# Side-chain changes in an antibody Fv against an MbtH-like protein

The target is a bacterial MbtH-like domain-containing protein, and the sequence shown may be one domain of it.

Target: MSWDHPDTHFHVVRNEEGQYSIWPDYKTVPAGWESTGFQGGRDECLAHIDTVWTDMRPLSLQRALAGA

Starting Fv: VH: QVQLPESGPRLVKPSETLSLTCSVSGESILKSGVDWTWIRQHPGKGLEWIGNIFHGRLIVYSPSLKTRLTISIDTSKNQFYLRLNSATAADTAVYYCAREGLEPLPSGRSVYVMDVWGQGTTVTVSS VL: DIVMTQSPLSLPVTPGEPASISCRSSQSLLNSKGLTLLDWYLQKPGQSPQLLIYLASNRFSGVPDRFSGSGSGTYFTLKISRVEAEDVGVYYCMQDLEAPLTFGQGTKVEIK

Backbone model:
Amino acid sequence: MSWDHPDTHFHVVRNEEGQYSIWPDYKTVPAGWESTGFQGGRDECLAHIDTVWTDMRPLSLQRALAGA
Amino acid sequence: QVQLPESGPRLVKPSETLSLTCSVSGESILKSGVDWTWIRQHPGKGLEWIGNIFHGRLIVYSPSLKTRLTISIDTSKNQFYLRLNSATAADTAVYYCAREGLEPLPSGRSVYVMDVWGQGTTVTVSS
Amino acid sequence: DIVMTQSPLSLPVTPGEPASISCRSSQSLLNSKGLTLLDWYLQKPGQSPQLLIYLASNRFSGVPDRFSGSGSGTYFTLKISRVEAEDVGVYYCMQDLEAPLTFGQGTKVEIK
């Protein structure tokens, strides 16, 4: 039941390793993470992450593999 | 209904790793709108937040513990974990796990609050 | 880090009388969405902490109406209109605006 579910808004956030998550829009974004500028409900943010996070390996690993 | 028993060794030797488990019963650890937190209480002192795991992947650590601290989750066992390396006497405390659930406001917005706490487990770091 | 300072640290009370606990934060807990991210907890003897008040003034489910919270910015108050024997324990304020989440030192309420 949609009216039985709590609702809140999130930022889509990203760390220096190119990993994504959601974070409540009313709290300070934690150190090591930055807002991507995308905001919305939970499902909207998760769907956005699915479209933008295509290589889930940490960026440091990706660079190491590319340099080998 | 929801219960959060903590478990792990009661005595840890200095320099060893303090490892604790929070077993979630009464709901799935993957339940939408909840997140998981570790808090400790030193003897004769107040409460200290250790860190949390948000949305199963965003982990926030207390800066004072960050270099020694790992929080992780195992959804198949419905558990989350605290691992604190290089233990010292200063890590002696009662350790609590807690749930952050969404609480609705009259505005229609919801906020996270620590609405369920475990019973706590005492860990002593001593030779 | 946001420092939370409680006063008093010890509060002997007589049952039936009012009690008041203050909490001060080192910076404003009012966010850009108009929310004041200050919570109050009670830890009764031998028990885990339990949530009393969230967002400065909202009573959590099951909390008696003799408990009330107020304040904004950097100064907050928890009041018990008529203290009962079951209200003894240590009261903590906590800020949930930014990590690390931080608690006040606690106020021990006990029957004198």
């Amino acid at each position: 039941m949609s009216w039985d579910h709590p609702d809140t808004h999130f930022h889509v956030v990203r760390n220096e390793e190119g990993q994504y998550s959601i974070w409540p829009d009313y709290k300070t974004v934690p150190a090591g993470w930055e807002s991507t500028g995308f905001q919305g409900g939970r499902d909207e943010c998760l769907a956005h992450i699915d479209t933008v996070w295509t290589d889930m390996r940490p960026l440091s690993l990706q660079r190491a593999l590319a340099g080998a | 209904q929801v219960q959060l028993p903590e478990s792990g060794p009661r005595l840890v030797k200095p320099s060893e790793t303090l490892s604790l488990t929070c077993s979630v019963s009464g709901e799935s650890i993957l339940k939408s709108g909840v997140d998981w937190t570790w808090i400790r209480q030193h003897p004769g002192k107040g409460l200290e937040w250790i860190g949390n795991i948000f949305h199963g992947r965003l982990i926030v650590y207390s800066p004072s513990l960050k270099t020694r601290l790992t929080i992780s989750i195992d959804t198949s066992k419905n558990q989350f974990y605290l691992r604190l390396n290089s233990a010292t006497a200063a890590d002696t405390a009662v350790y609590y796990c807690a749930r952050e659930g969404l609480e609705p406001l009259p505005s229609g917005r919801s906020v996270y609050v620590m609405d369920v706490w475990g019973q706590g487990t005492t860990v002593t770091v001593s030779s | 880090d946001i420092v939370m300072t409680q006063s008093p640290l010890s509060l002997p009370v007589t049952p039936g009388e009012p009690a008041s606990i203050s909490c001060r934060s080192s910076q404003s807990l009012l966010n850009s969405k108009g929310l004041t991210l200050l919570d109050w907890y009670l830890q009764k003897p031998g028990q885990s902490p339990q949530l009393l008040i969230y967002l400065a003034s909202n009573r959590f489910s099951g909390v008696p109406d003799r408990f009330s919270g107020s304040g904004s910015g950097t100064y907050f108050t928890l009041k018990i209109s008529r203290v009962e024997a079951e209200d003894v324990g240590v009261y903590y304020c906590m800020q949930d605006l930014e990590a690390p989440l931080t608690f006040g030192q606690g106020t021990k309420v006990e029957i004198k």

The site spans a strand surface (Phe10 and Tyr20 to Pro24), the following loop (Asp25 to Pro30) and a helix bearing Arg42. H: and L: mark the binder's heavy and light chains, each numbered sequentially; unprefixed residues are the target's. Each step modifies the best design so far, called the reference. All structures and binding effects are computed and await experimental confirmation.

## Step 1: H:Ser32 to Leu and L:Asn31 to Leu

H:Ser32 (CDR-H1) hydrogen-bonds to Arg42, and L:Asn31 (CDR-L1) to the Tyr26 backbone. With both changes, binding would probably be compromised. The leucines pack against the same partners but cannot hydrogen-bond through their side chains, a plausible cost. H:Phe54 also loses contact with Phe10, and L:Lys33 with Tyr26.

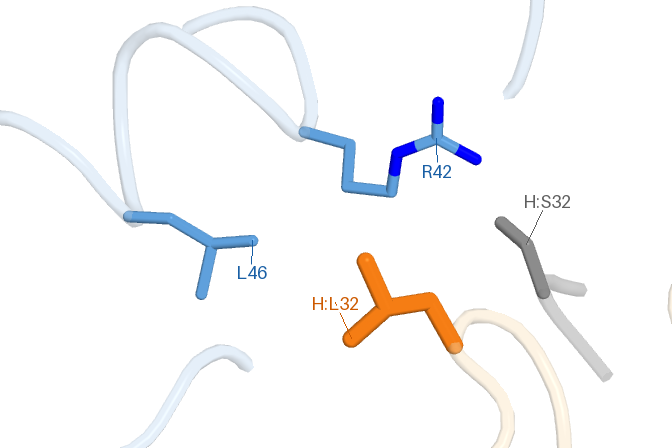
H:Ser32 to Leu near Arg42 and Leu46, with the old side chain gray, the new one orange and target residues blue. Each close-up shows one of several predicted models, with close polar atoms joined by dashes; only those that persist from model to model count as bonds in the text.

## Step 2: H:Tyr112 to Phe

H:Tyr112 (CDR-H3) lies against Phe10 and Pro24 and forms a backbone hydrogen bond with Tyr26. The change is predicted to preserve affinity. Phenylalanine keeps all these contacts, suggesting that the hydroxyl is dispensable here.

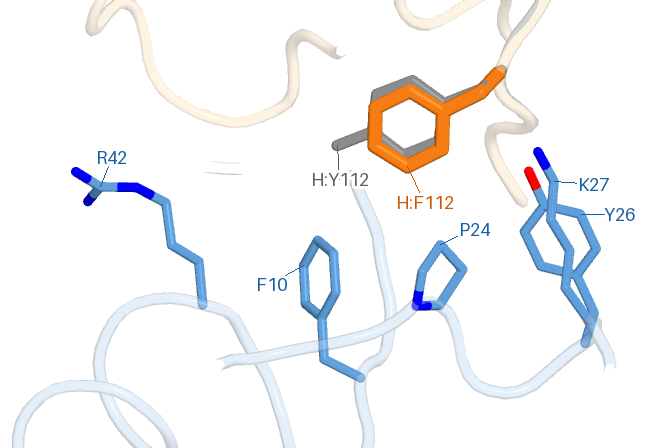
H:Tyr112 to Phe with Phe10, Pro24 and Tyr26.

## Step 3: H:Gly108 to Leu and H:Tyr112 to Met

In CDR-H3, H:Gly108 grazes Asp7, while H:Tyr112 covers Phe10 and Pro24. The modelled interface becomes weaker. H:Leu108 gains a backbone hydrogen bond with His5; H:Met112 keeps the Tyr26 bond but loses the ring's packing. That loss may outweigh the gain, although neither change is tested alone.

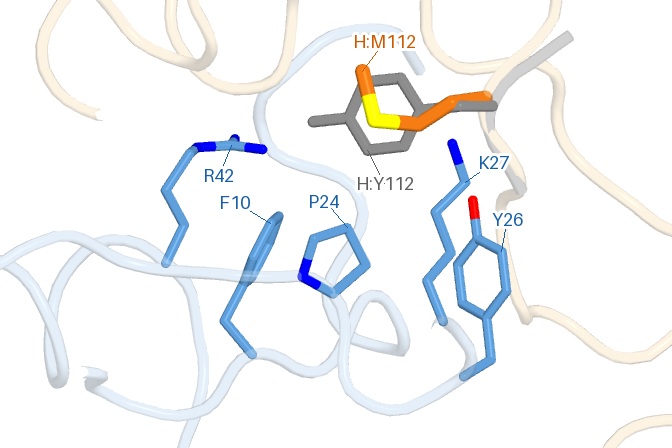
H:Tyr112 to Met with Phe10, Pro24 and Tyr26.

## Step 4: H:His55 to Met and H:Val111 to Trp

H:His55 (CDR-H2) touches Ile22 and Leu46 and hydrogen-bonds to Arg42; H:Val111 (CDR-H3) rests on Tyr26. Binding would probably be severely compromised. No reliable bound arrangement emerges, so contacts cannot explain the result. Crowding by tryptophan is one untested possibility.

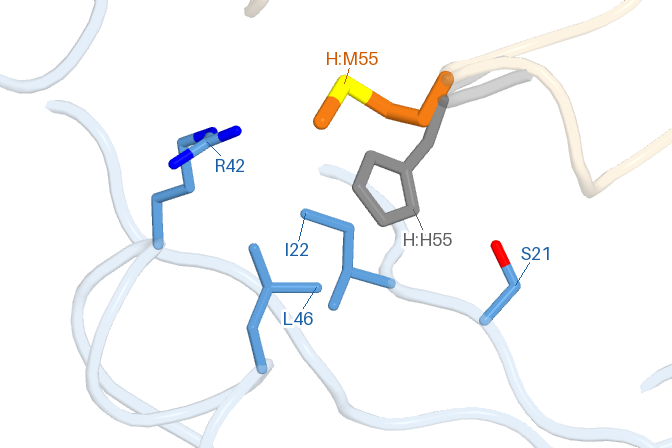
H:His55 to Met with Ile22, Arg42 and Leu46.

## Step 5: H:Arg109 to Lys and L:Leu37 to Ile

H:Arg109 (CDR-H3) forms a salt bridge with Asp25, and L:Leu37 (CDR-L1) contacts Tyr26. Affinity is predicted to hold steady. Isoleucine still meets Tyr26, whereas lysine leaves Asp25 and only brushes Asp7 and His9. A new salt bridge between H:Glu100 and Lys27 may compensate.

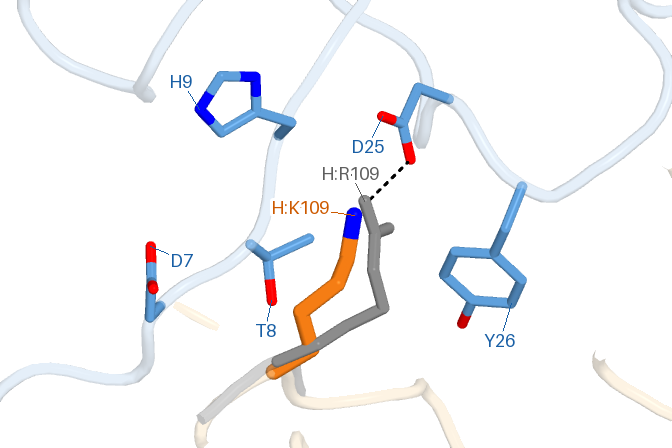
H:Arg109 to Lys with Asp7, His9 and Asp25.

## Step 6: H:Phe54 to Pro and L:Asn31 to Thr

H:Phe54 (CDR-H2) nestles among Phe10, Ile22, Trp23 and Pro24, while L:Asn31 binds the Tyr26 backbone. The computed interface weakens. Proline only skims Ser21, and threonine skims Tyr26 without a hydrogen bond. Uncovering the hydrophobic patch, losing the bond, or both could be responsible.

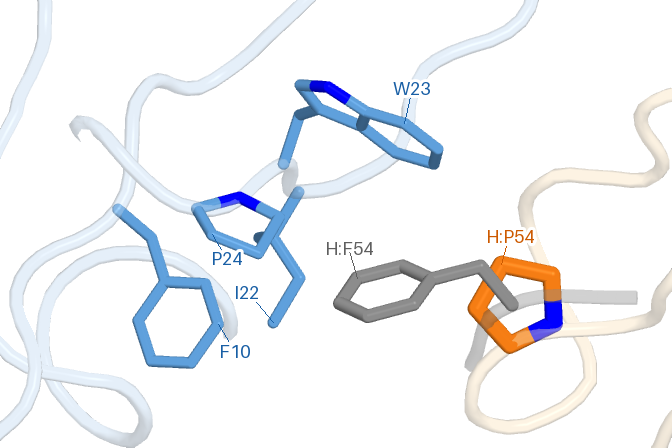
H:Phe54 to Pro with Phe10, Ile22, Trp23 and Pro24.

## Step 7: H:Arg57 to Met and H:Val60 to Ile

In CDR-H2, H:Arg57 hydrogen-bonds to the Tyr20 backbone and touches Ser21 and Trp53; H:Val60 sits against Trp23 and Pro30. Binding would probably be unaffected. Methionine retains only Ser21, and isoleucine keeps both of valine's partners, as suits a similar branched, nonpolar side chain.

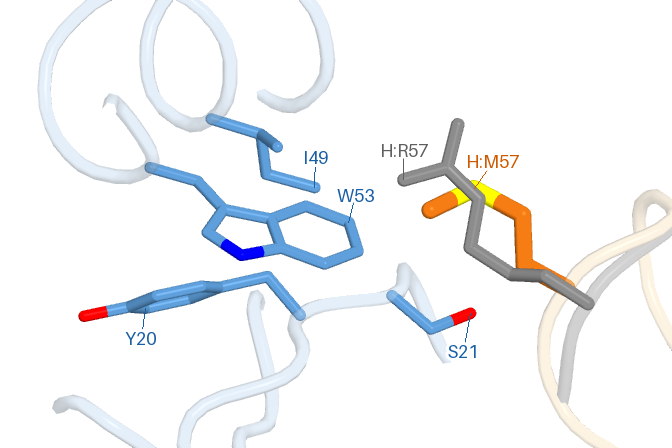
H:Arg57 to Met with Tyr20, Ser21 and Trp53.

## Step 8: H:His55 to Val

H:His55 contacts Ile22 and Leu46 and hydrogen-bonds to Arg42. Predicted affinity matches that of the reference. Valine loses the bond and Leu46 but packs against Ile22 and Arg42, so compact nonpolar contact appears sufficient.

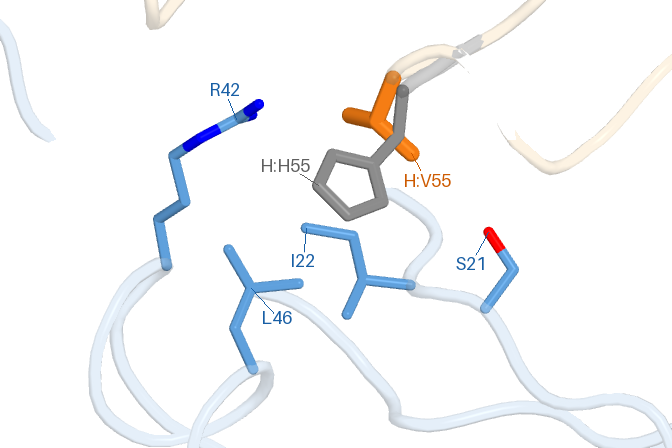
H:His55 to Val with Ile22, Arg42 and Leu46.

## Step 9: H:Ser110 to Tyr

H:Ser110 (CDR-H3) pairs with Asp7 through a hydrogen bond between backbones. The modelled interface becomes neither stronger nor weaker. Tyrosine leans on Pro6, and the backbone bonding shifts to Thr8, apparently an even exchange.

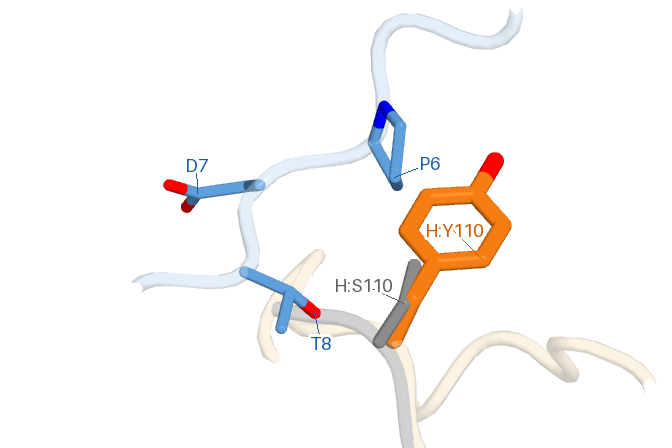
H:Ser110 to Tyr with Pro6, Asp7 and Thr8.

## Step 10: H:Ser32 to Thr

H:Ser32 hydrogen-bonds to Arg42. With threonine, binding would probably stay much the same. Packing against Arg42 replaces the bond, which therefore seems nonessential. This hints that the predicted loss in step 1 owes more to L:Asn31 to Leu.

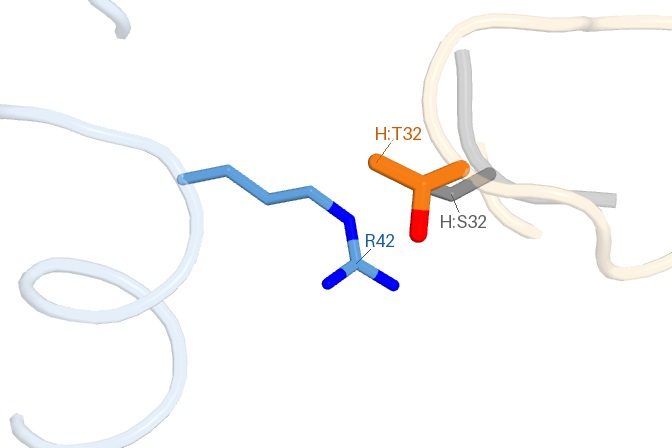
H:Ser32 to Thr beside Arg42.

## Step 11: H:Phe54 to Leu and H:His55 to Gly

Together, H:Phe54 and H:His55 cover Phe10, Ile22 to Pro24, Arg42 and Leu46. The changes are predicted to reduce affinity. Leucine reaches only Trp23, and glycine makes only glancing contacts. New salt bridges, from H:Asp35 to Arg42 and H:Arg57 to Asp50, seemingly cannot replace the lost packing.

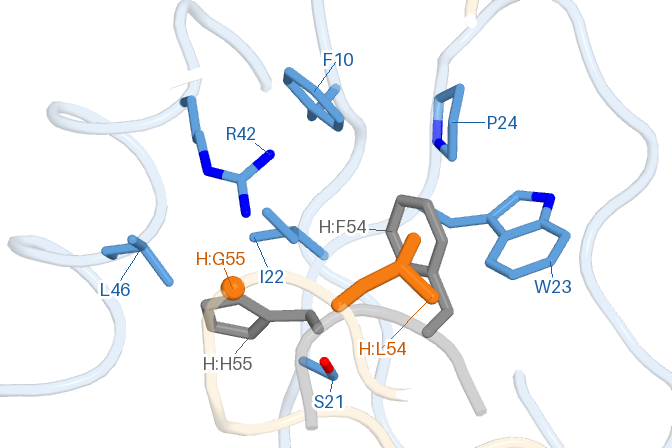
H:Phe54 to Leu and H:His55 to Gly with Phe10, Ile22, Trp23, Pro24, Arg42 and Leu46.

## Step 12: L:Leu97 to Asn

L:Leu97 (CDR-L3) hydrogen-bonds to Thr28 through its backbone. The computed interface stays about as strong. Asparagine retains backbone bonding to Thr28, which probably explains why the side chain matters little, although L:Lys33 loses its salt bridge with Asp25.

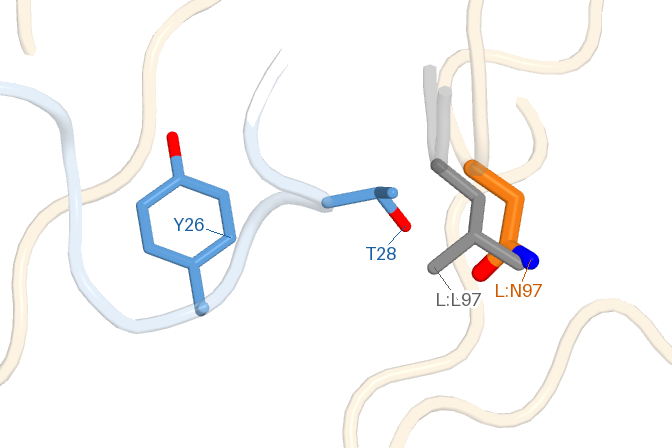
L:Leu97 to Asn with Tyr26 and Thr28.

## Step 13: L:Leu101 to Tyr

L:Leu101 (CDR-L3) has no consistent contact with the target. With tyrosine, binding would probably be improved. The longer aromatic side chain reaches Lys27, and L:Glu98 gains a hydrogen bond to Thr28. A ring suits lysine's hydrocarbon stem and likely helps secure this loop. This design becomes the reference.

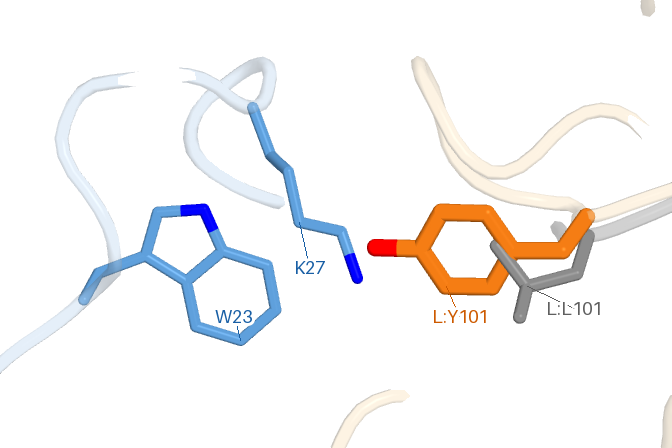
L:Leu101 to Tyr with Trp23 and Lys27.

## Step 14: H:Arg57 to Met

H:Arg57, which meets the Tyr20 backbone, Ser21 and Trp53, is now changed alone. Relative to the new reference, affinity is predicted to be preserved. Methionine touches only Trp53. As in step 7, arginine's charge and hydrogen bond appear expendable.

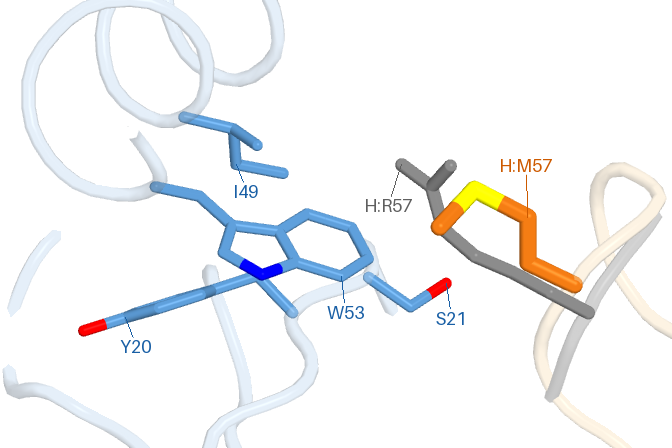
H:Arg57 to Met with Tyr20, Ser21 and Trp53.

## Step 15: H:Ser32 to Arg and L:Asn31 to Ser

H:Ser32 and L:Asn31 hydrogen-bond to Arg42 and the Tyr26 backbone, respectively. The modelled interface becomes stronger. H:Arg32 packs against Arg42 and forms a salt bridge with Asp43, which may offset repulsion between the arginines. L:Ser31 keeps the Tyr26 bond, unlike leucine or threonine, and adds packing. H:Tyr112 gains a hydrogen bond to Arg42, while L:Lys33 loses its Asp25 salt bridge. The changes cannot be credited separately, and both are carried forward.

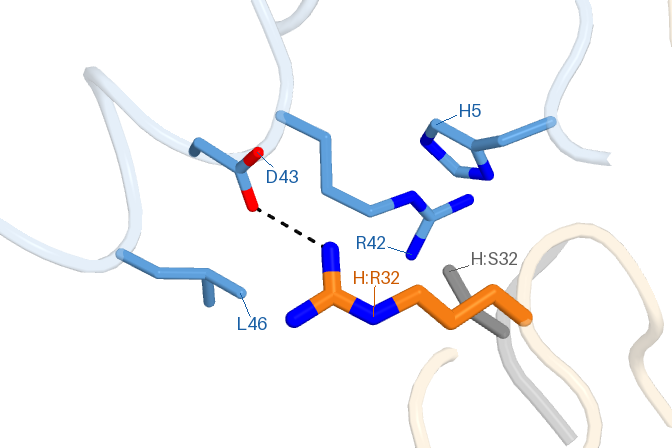
H:Ser32 to Arg with Arg42, Asp43 and Leu46.

## The resulting design

The best design combines L:Leu101 to Tyr, H:Ser32 to Arg and L:Asn31 to Ser. It is predicted to bind far better than the starting Fv, with moderate confidence in the modelled interface.

Final Fv: VH: QVQLPESGPRLVKPSETLSLTCSVSGESILKRGVDWTWIRQHPGKGLEWIGNIFHGRLIVYSPSLKTRLTISIDTSKNQFYLRLNSATAADTAVYYCAREGLEPLPSGRSVYVMDVWGQGTTVTVSS VL: DIVMTQSPLSLPVTPGEPASISCRSSQSLLSSKGLTLLDWYLQKPGQSPQLLIYLASNRFSGVPDRFSGSGSGTYFTLKISRVEAEDVGVYYCMQDLEAPYTFGQGTKVEIK

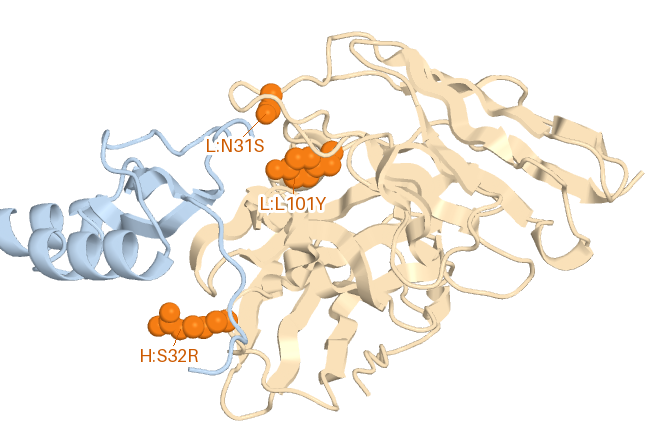
The final complex, with the target pale blue, the binder pale orange and side chains that differ from the start as orange spheres.

## What this target wants from a binder

The predictions favor aromatic cover of the hydrophobic strand surface: phenylalanine at H:54, and tyrosine or phenylalanine at H:112. H:Leu58 and a branched nonpolar residue at H:60 extend this packing over Trp23.

On the loop, they favor tyrosine at L:101 against Lys27, beside the L:Asp96 salt bridge, with H:Val111, L:Leu35 and L:Leu37 around Tyr26. They also favor a small polar residue at L:31 that bonds to the Tyr26 backbone, serine being paired with an arginine at H:32 that reaches Asp43. H:55 accepts valine, and H:57, H:109, H:110 and L:97 tolerate the replacements tried.

The predictions argue against removing the rings at H:54 or H:112, giving up the L:31 hydrogen bond and, most strongly, combining H:Met55 with H:Trp111. Each caution rests on paired changes, so individual contributions remain uncertain.